Q: A lone histidine sits among the largely helical residues of this site on FlgC, a flagellar basal-body rod protein from Verrucomicrobiota. What suits a minibinder here?

Target: MRIMSGADATVAALNAERMRLEVISQNIANANVTNTPEGGPYKRKEVVFESVMNEAFKSQDGKNEAPMMVKVGKVETDETPGIKIYDPTHPDAVDDYVTLSNVNIHEEMVDMIMASRAYEANLSAMKYARSMAVQTLRIGRS

Starting binder: QSEAVEIMRRILDAQRDRYVEEYLARARPDDDDDDDDGDDDGEDQLRYFERLYHELMRRFDRMEDA

The predicted pose of the binder on its target:
């Protein structure tokens, strides 16, 4: 069952990295937004994985590998205040200052590269697991 | 999923356009102070952005070749 468990973990990692890429894309797309429908500038989002107890008793599982620590991805808002700039003619200015988004484009792009790199690595691992499964079926078909 | 890569390309292209516009605005000819401080942060940031941009575009190409 090792190969099947490894493939499941790889699929989960692929989905996590896709979620990260989508959130990072949203941050970059909204990096210049100074007035959102919720009020104020766009605030950076990030994917956070929380370990959630799958059972009522966390020690009940006894296994460290997956069931006890179900990782749940959720999107959290970074509440760090954005930089204020003096721009009295800006339509979103308050007391002649505009508060910018707390998104740093360069940092988001680095994060995107890292997430895409991890995605490629997990895709390669999945292709390897599939190749091993095919070899096992060929050996067993006689 | 190919749609997600296309959205990411469009977002990055829009940001590239903004960086170029800001760089061109700072490089206007009326900036003729011969004490130019030598450290044009705008140009360095544009070059860094372009490096990251090209790396991402290469990776997006590989993701679409799946």
């Amino acid at each position: 069952m090792r190969i099947m468990s490894g493939a499941d973990a790889t699929v989960a990692a692929l989905n996590a990295e896709r979620m990260r890429l989508e959130v990072i894309s949203q941050n970059i797309a909204n990096a210049n937004v100074t007035n959102t429908p919720e009020g104020g500038p766009y605030k950076r989002k990030e994917v956070v994985f929380e370990s959630v107890m799958n059972e009522a008793f966390k020690s009940q599982d006894g296994k460290n590998e997956a069931p006890m620590m179900v990782k749940v991805g959720k999107v959290e808002t970074d509440e760090t205040p954005g930089i204020k700039i003096y721009d009295p003619t800006h339509p979103d200015a308050v007391d002649d200052y505009v508060t910018l988004s707390n998104v740093n484009i360069h940092e988001e792009m680095v994060d995107m590269i890292m997430a895409s790199r991890a995605y490629e690595a997990n895709l390669s691992a999945m292709k390897y697991a599939r190749s091993m499964a095919v070899q096992t079926l060929r050996i067993g078909r006689s | 999923q190919s749609e997600a890569v296309e959205i990411m390309r469009r977002i990055l292209d829009a940001q590239r356009d903004r960086y170029v516009e800001e760089y061109l605005a700072r490089a206007r000819p009326d900036d003729d102070d011969d004490d130019d401080d030598g450290d044009d942060d705008g140009e360095d940031q544009l070059r860094y952005f372009e490096r990251l941009y090209h790396e991402l575009m290469r990776r997006f190409d590989r993701m679409e070749d799946a």

A: Every structure and binding outcome here is predicted, with nothing measured. Each design mutates the binder's parent sequence, the best so far.

Q: Binder Ile7 has no steady contact, while Ile11, also in helix 1, meets target Ser25, Ile28 and Ala29. Does binding rise after I7H and I11V?

A: Yes, predicted binding rises, and both are kept. His7 grazes target Ser25, and Val11 retains Ile28 and Ala29. Binder Gln15 loses a hydrogen bond, so the contacts don't explain the gain.

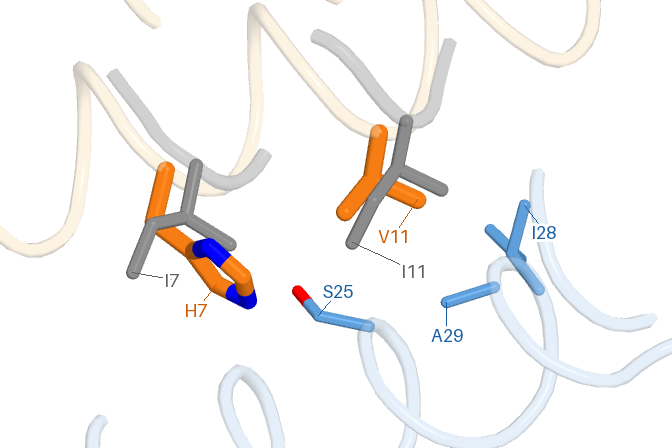
I7H and I11V beside target Ser25, Ile28 and Ala29, with old side chains gray, new ones orange and target residues blue. Throughout, dashed lines are the polar contacts of just the one model drawn; only those that persist from model to model count as bonds in the text.

Q: Binder Leu12 rests on target Met109. Would you expect L12A to destabilise the complex?

A: Yes, it is predicted to be destabilised, so leucine stays. Alanine makes no steady contact, and binder Leu56 also loses Met109, suggesting a loosened hydrophobic cluster.

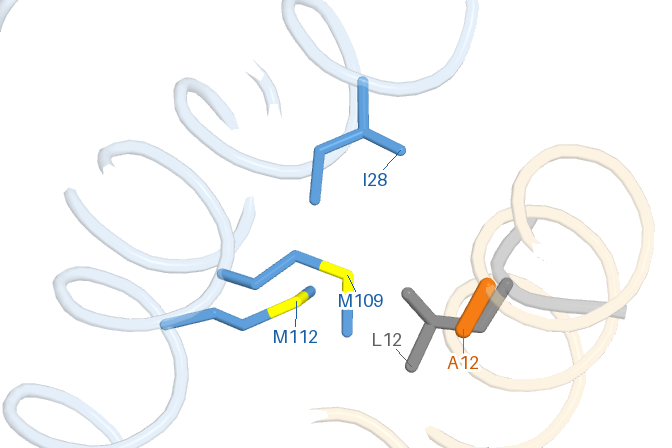
L12A with target Ile28, Met109 and Met112.

Q: The binder's terminal Ala66 touches target Leu123. How would you characterise the impact of A66Y on the bound state?

A: The modelled bound state is about as stable, so alanine stays. Tyrosine reaches target Leu123, Ser124 and Lys127 and hydrogen-bonds to Ser124, without evident benefit.

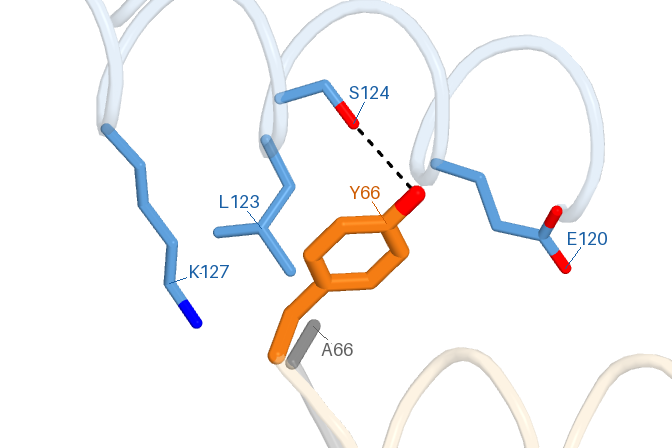
A66Y with target Leu123, Ser124 and Lys127.

Q: In helix 2, binder Arg59 lies against target Ser116 and Arg117 and salt-bridges Glu120. Does R59I improve recognition?

A: Yes, predicted recognition improves, and R59I is kept. Isoleucine contacts target Ile113 and Ser116, while binder Glu55 gains a salt bridge to Arg117. Replacing a repelling positive charge with nonpolar packing probably outweighs the lost bridge.

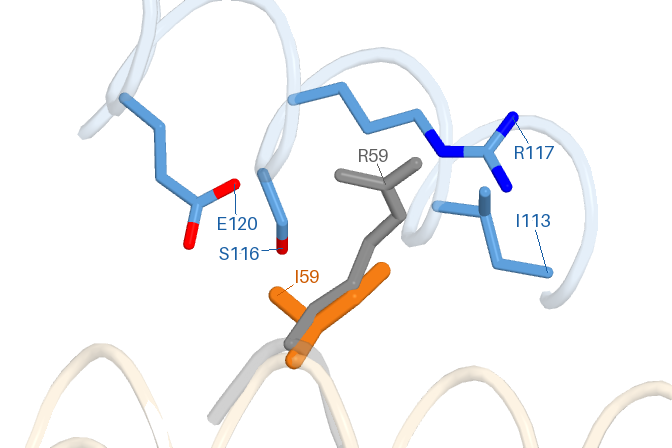
R59I with target Ile113, Ser116, Arg117 and Glu120.

Q: Binder Gln1 brushes target Tyr119. Binder Phe49 and Leu52 share target His106 and Met109, with the former also on Ile105 and the latter on Val110 and Ile113. Does the Q1F, F49M, L52G design bind less well than the parent sequence?

A: Yes, far less well in the prediction, and it is dropped. No reliable pose emerges. Glycine may empty a hydrophobic contact and weaken the helix, though no mutation is isolated.

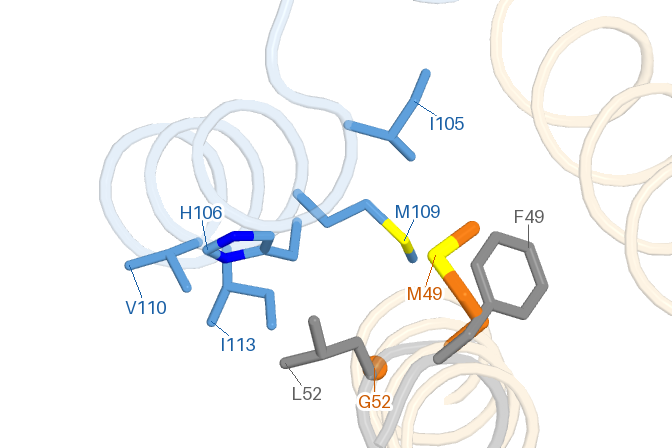
F49M and L52G with target Ile105, His106, Met109, Val110 and Ile113.

Q: Binder Leu56 sits on target Met109, Met112 and Ile113, and binder Arg62 salt-bridges Glu120. So if I introduce L56A and R62M, does binding go down?

A: Yes, predicted binding drops sharply, and neither is kept. The binder cannot be placed with confidence. Lost packing, lost charge pairing or both could be responsible.

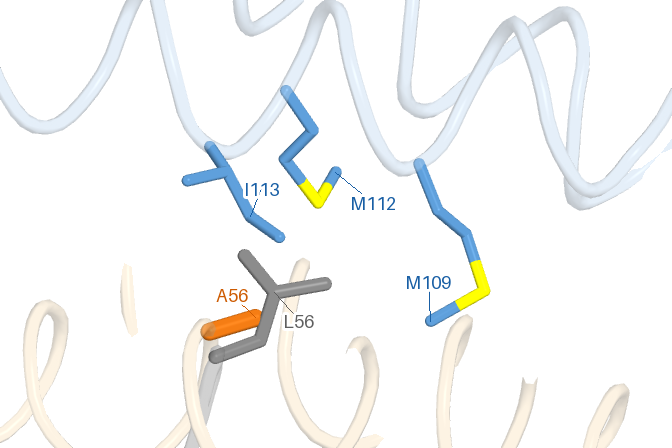
L56A with target Met109, Met112 and Ile113.

Q: Binder Ile59 contacts target Ile113 and Ser116. Does binding rise after I59L?

A: No, predicted binding stays roughly flat, and isoleucine remains. Leucine keeps both contacts and adds target Arg117, so either aliphatic shape seems to fit.

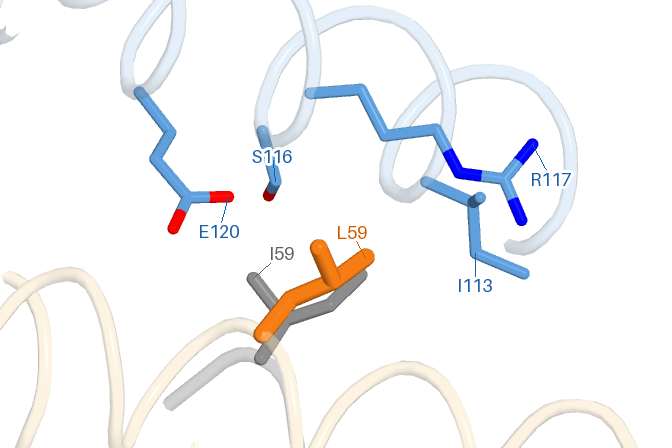
I59L with target Ile113, Ser116 and Arg117.

Q: Binder Leu52 nestles among target His106, Met109, Val110 and Ile113. Would you expect L52Y to destabilise the complex?

A: Yes, destabilisation is predicted, so leucine stays. Tyrosine touches the same residues, but binder Tyr19 and Gln45 lose target His106. The larger ring may crowd this region.

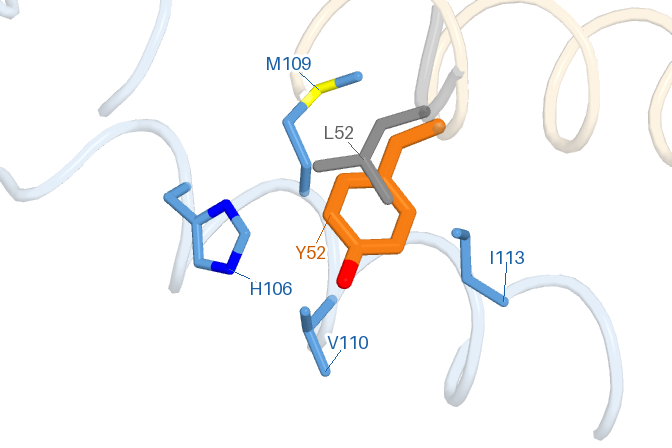
L52Y with target His106, Met109, Val110 and Ile113.

Q: Binder Met8 meets target Leu21 and Met112, binder Val11 meets Ile28 and Ala29, and binder Met63 meets Tyr119. How do M8L, V11M and M63N together affect the bound state?

A: The modelled bound state is greatly destabilised, and all are discarded. With no dependable pose, disrupted packing along both helices is only a guess.

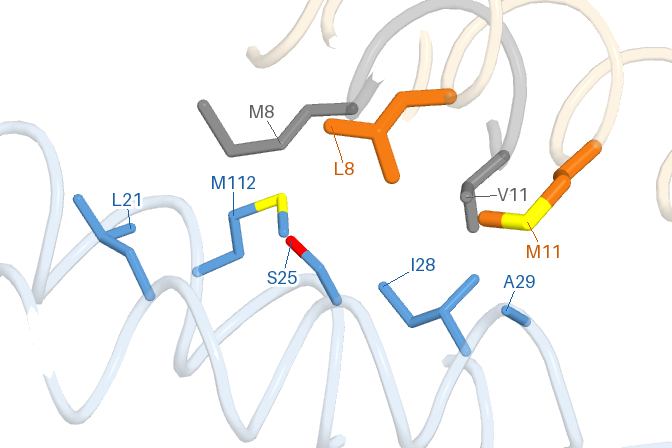
M8L and V11M with target Leu21, Ile28, Ala29 and Met112.

Q: In the current parent sequence, Ala66 has no steady contact. Does A66L confer improved recognition?

A: Yes, computed recognition improves, and A66L is kept. Leucine lies against target Leu123 and Ser124, and binder Met63 gains Glu120. Since tyrosine brings no gain, aliphatic character may matter more than reach.

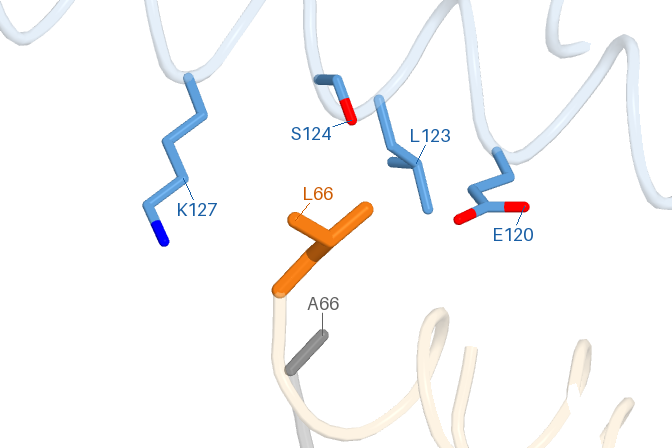
A66L with target Glu120, Leu123 and Ser124.

Q: Binder Glu22 in helix 1 and Asp33 in the loop lack steady target contacts. Does the E22K, D33A design bind less well than the parent sequence?

A: No, it is predicted to bind about as well, and neither is adopted. The new residues also make no lasting contact, which probably explains it.

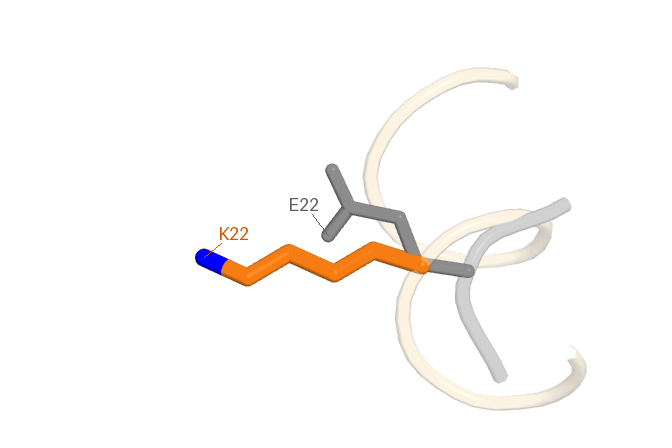
E22K, with no target residue near enough to draw.

Q: Binder Gln1 grazes target Arg18 and Tyr119, binder Ala4 has no steady partner, and binder Tyr19 hydrogen-bonds to His106. So if I introduce Q1S, A4L and Y19E, does binding go down?

A: No, predicted binding goes up, and all are kept. Ser1 forms a backbone hydrogen bond with target Tyr119, Leu4 covers target Arg18 and Leu21, and Glu19 only skims Ile105. Binder Val11 also gains Ser25. Better anchoring of helix 1 may offset the lost histidine bond, but no single mutation can take credit.

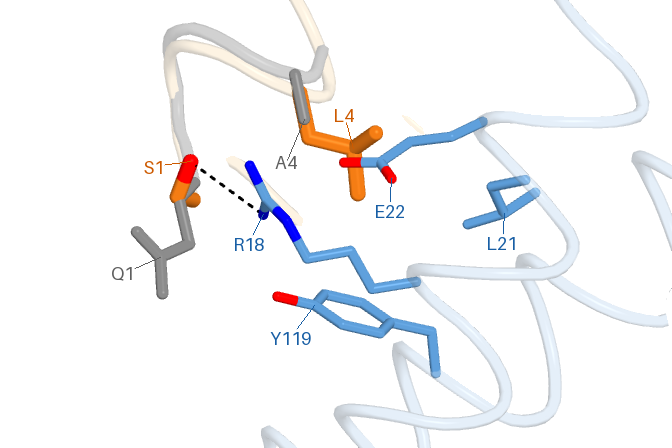
A4L and Q1S with target Arg18, Leu21 and Tyr119.

Q: Binder Leu52 and Leu56 cover the patch around target Met109 and Ile113, and binder Leu66 touches Leu123 and Ser124. Does binding rise after L52M, L56Q and L66A?

A: No, predicted binding falls steeply, so the leucines stay. The pose shifts: Met52 and Ala66 lack steady contacts, Gln56 just brushes target Leu21 and Met112, and binder Ile59 loses Ile113 and Arg117. Polar glutamine plausibly suits this greasy patch poorly, though the other mutations may contribute.

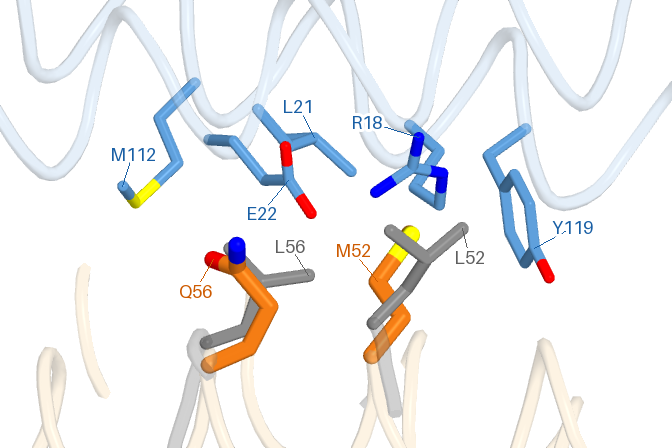
L52M and L56Q with target Leu21 and Met112, the old binder laid onto the new pose.

Q: Binder Met63 leans on target Tyr119 and Glu120. Would you expect M63L to destabilise the complex?

A: No, predicted stability stays about the same, and methionine remains. Leucine holds both contacts and seems an adequate substitute, although binder Ile59 loses Arg117.

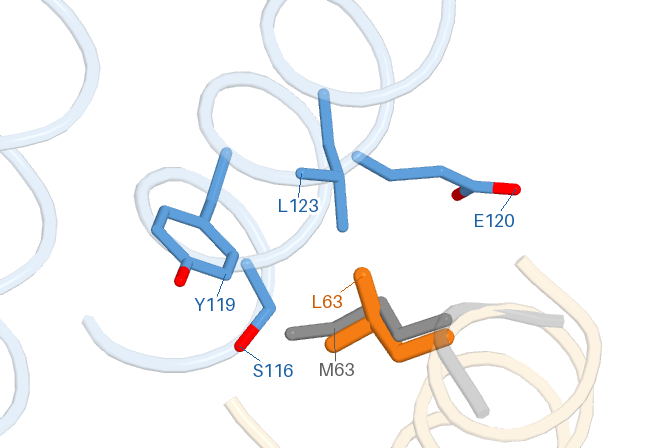
M63L with target Tyr119 and Glu120.

Q: Binder Glu19 and Tyr53 only graze target Ile105 and Met109, respectively. How would you characterise the impact of E19A with Y53D?

A: The bound state is predicted to be strongly destabilised, and both are dropped. No trustworthy pose appears, which such light contacts don't explain. Aspartate might weaken helix 2 or put charge beside the hydrophobic cluster, but its effect isn't isolated.

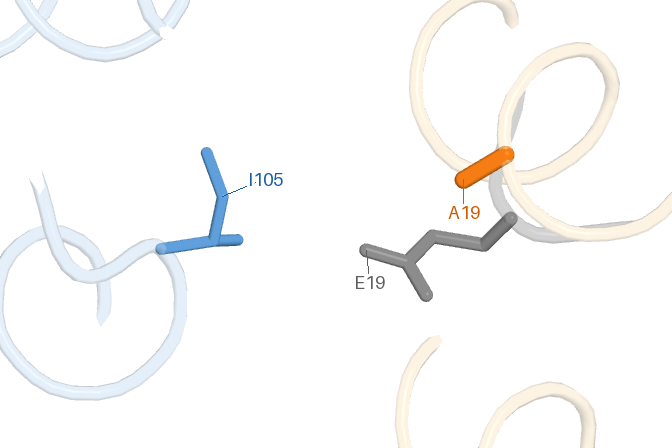
E19A with target Ile105, the variant laid onto the earlier design's pose.

Q: Binder Leu66 contacts target Leu123 and Ser124. Does L66I improve recognition?

A: No, predicted recognition is essentially unaffected, and leucine stays. Isoleucine keeps both contacts and adds target Lys127, suggesting either aliphatic residue serves.

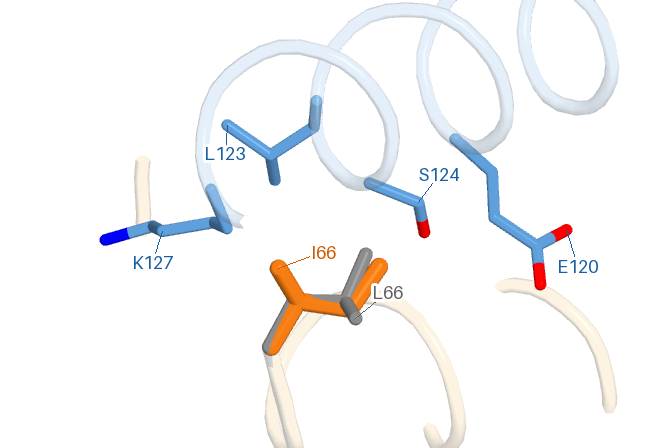
L66I with target Leu123, Ser124 and Lys127.

Q: Which design is best overall?

A: The one carrying Q1S, A4L, I7H, I11V, Y19E, R59I and A66L. It is predicted to bind far better than the start, with a confidently modelled interface.

Final binder: SSELVEHMRRVLDAQRDREVEEYLARARPDDDDDDDDGDDDGEDQLRYFERLYHELMRIFDRMEDL

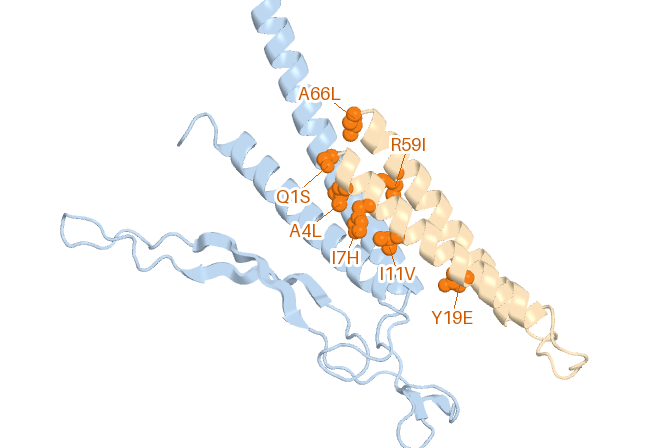
The final complex, with the target pale blue, the binder pale orange and side chains that differ from the start as orange spheres.

Q: What does this target want from a binder?

A: The predictions favor a hydrophobic face spanning two helices. Binder Phe49, Leu52 and Leu56 cover the target from Ile105 to Ile113, with binder Leu12 joining at Met109. Binder Leu4, Met8 and Val11 follow the target helix from Arg18 to Ala29.

They also favor isoleucine or leucine at binder positions 59 and 66, and accept methionine or leucine at 63. Alongside, binder Glu55 and Arg62 pair with target Arg117 and Glu120.

In the binder, they disfavor arginine at 59, alanine at 12 and tyrosine at 52. Combined mutations that shrink the central leucines or put polar residues on or beside the hydrophobic face are predicted to fare worst.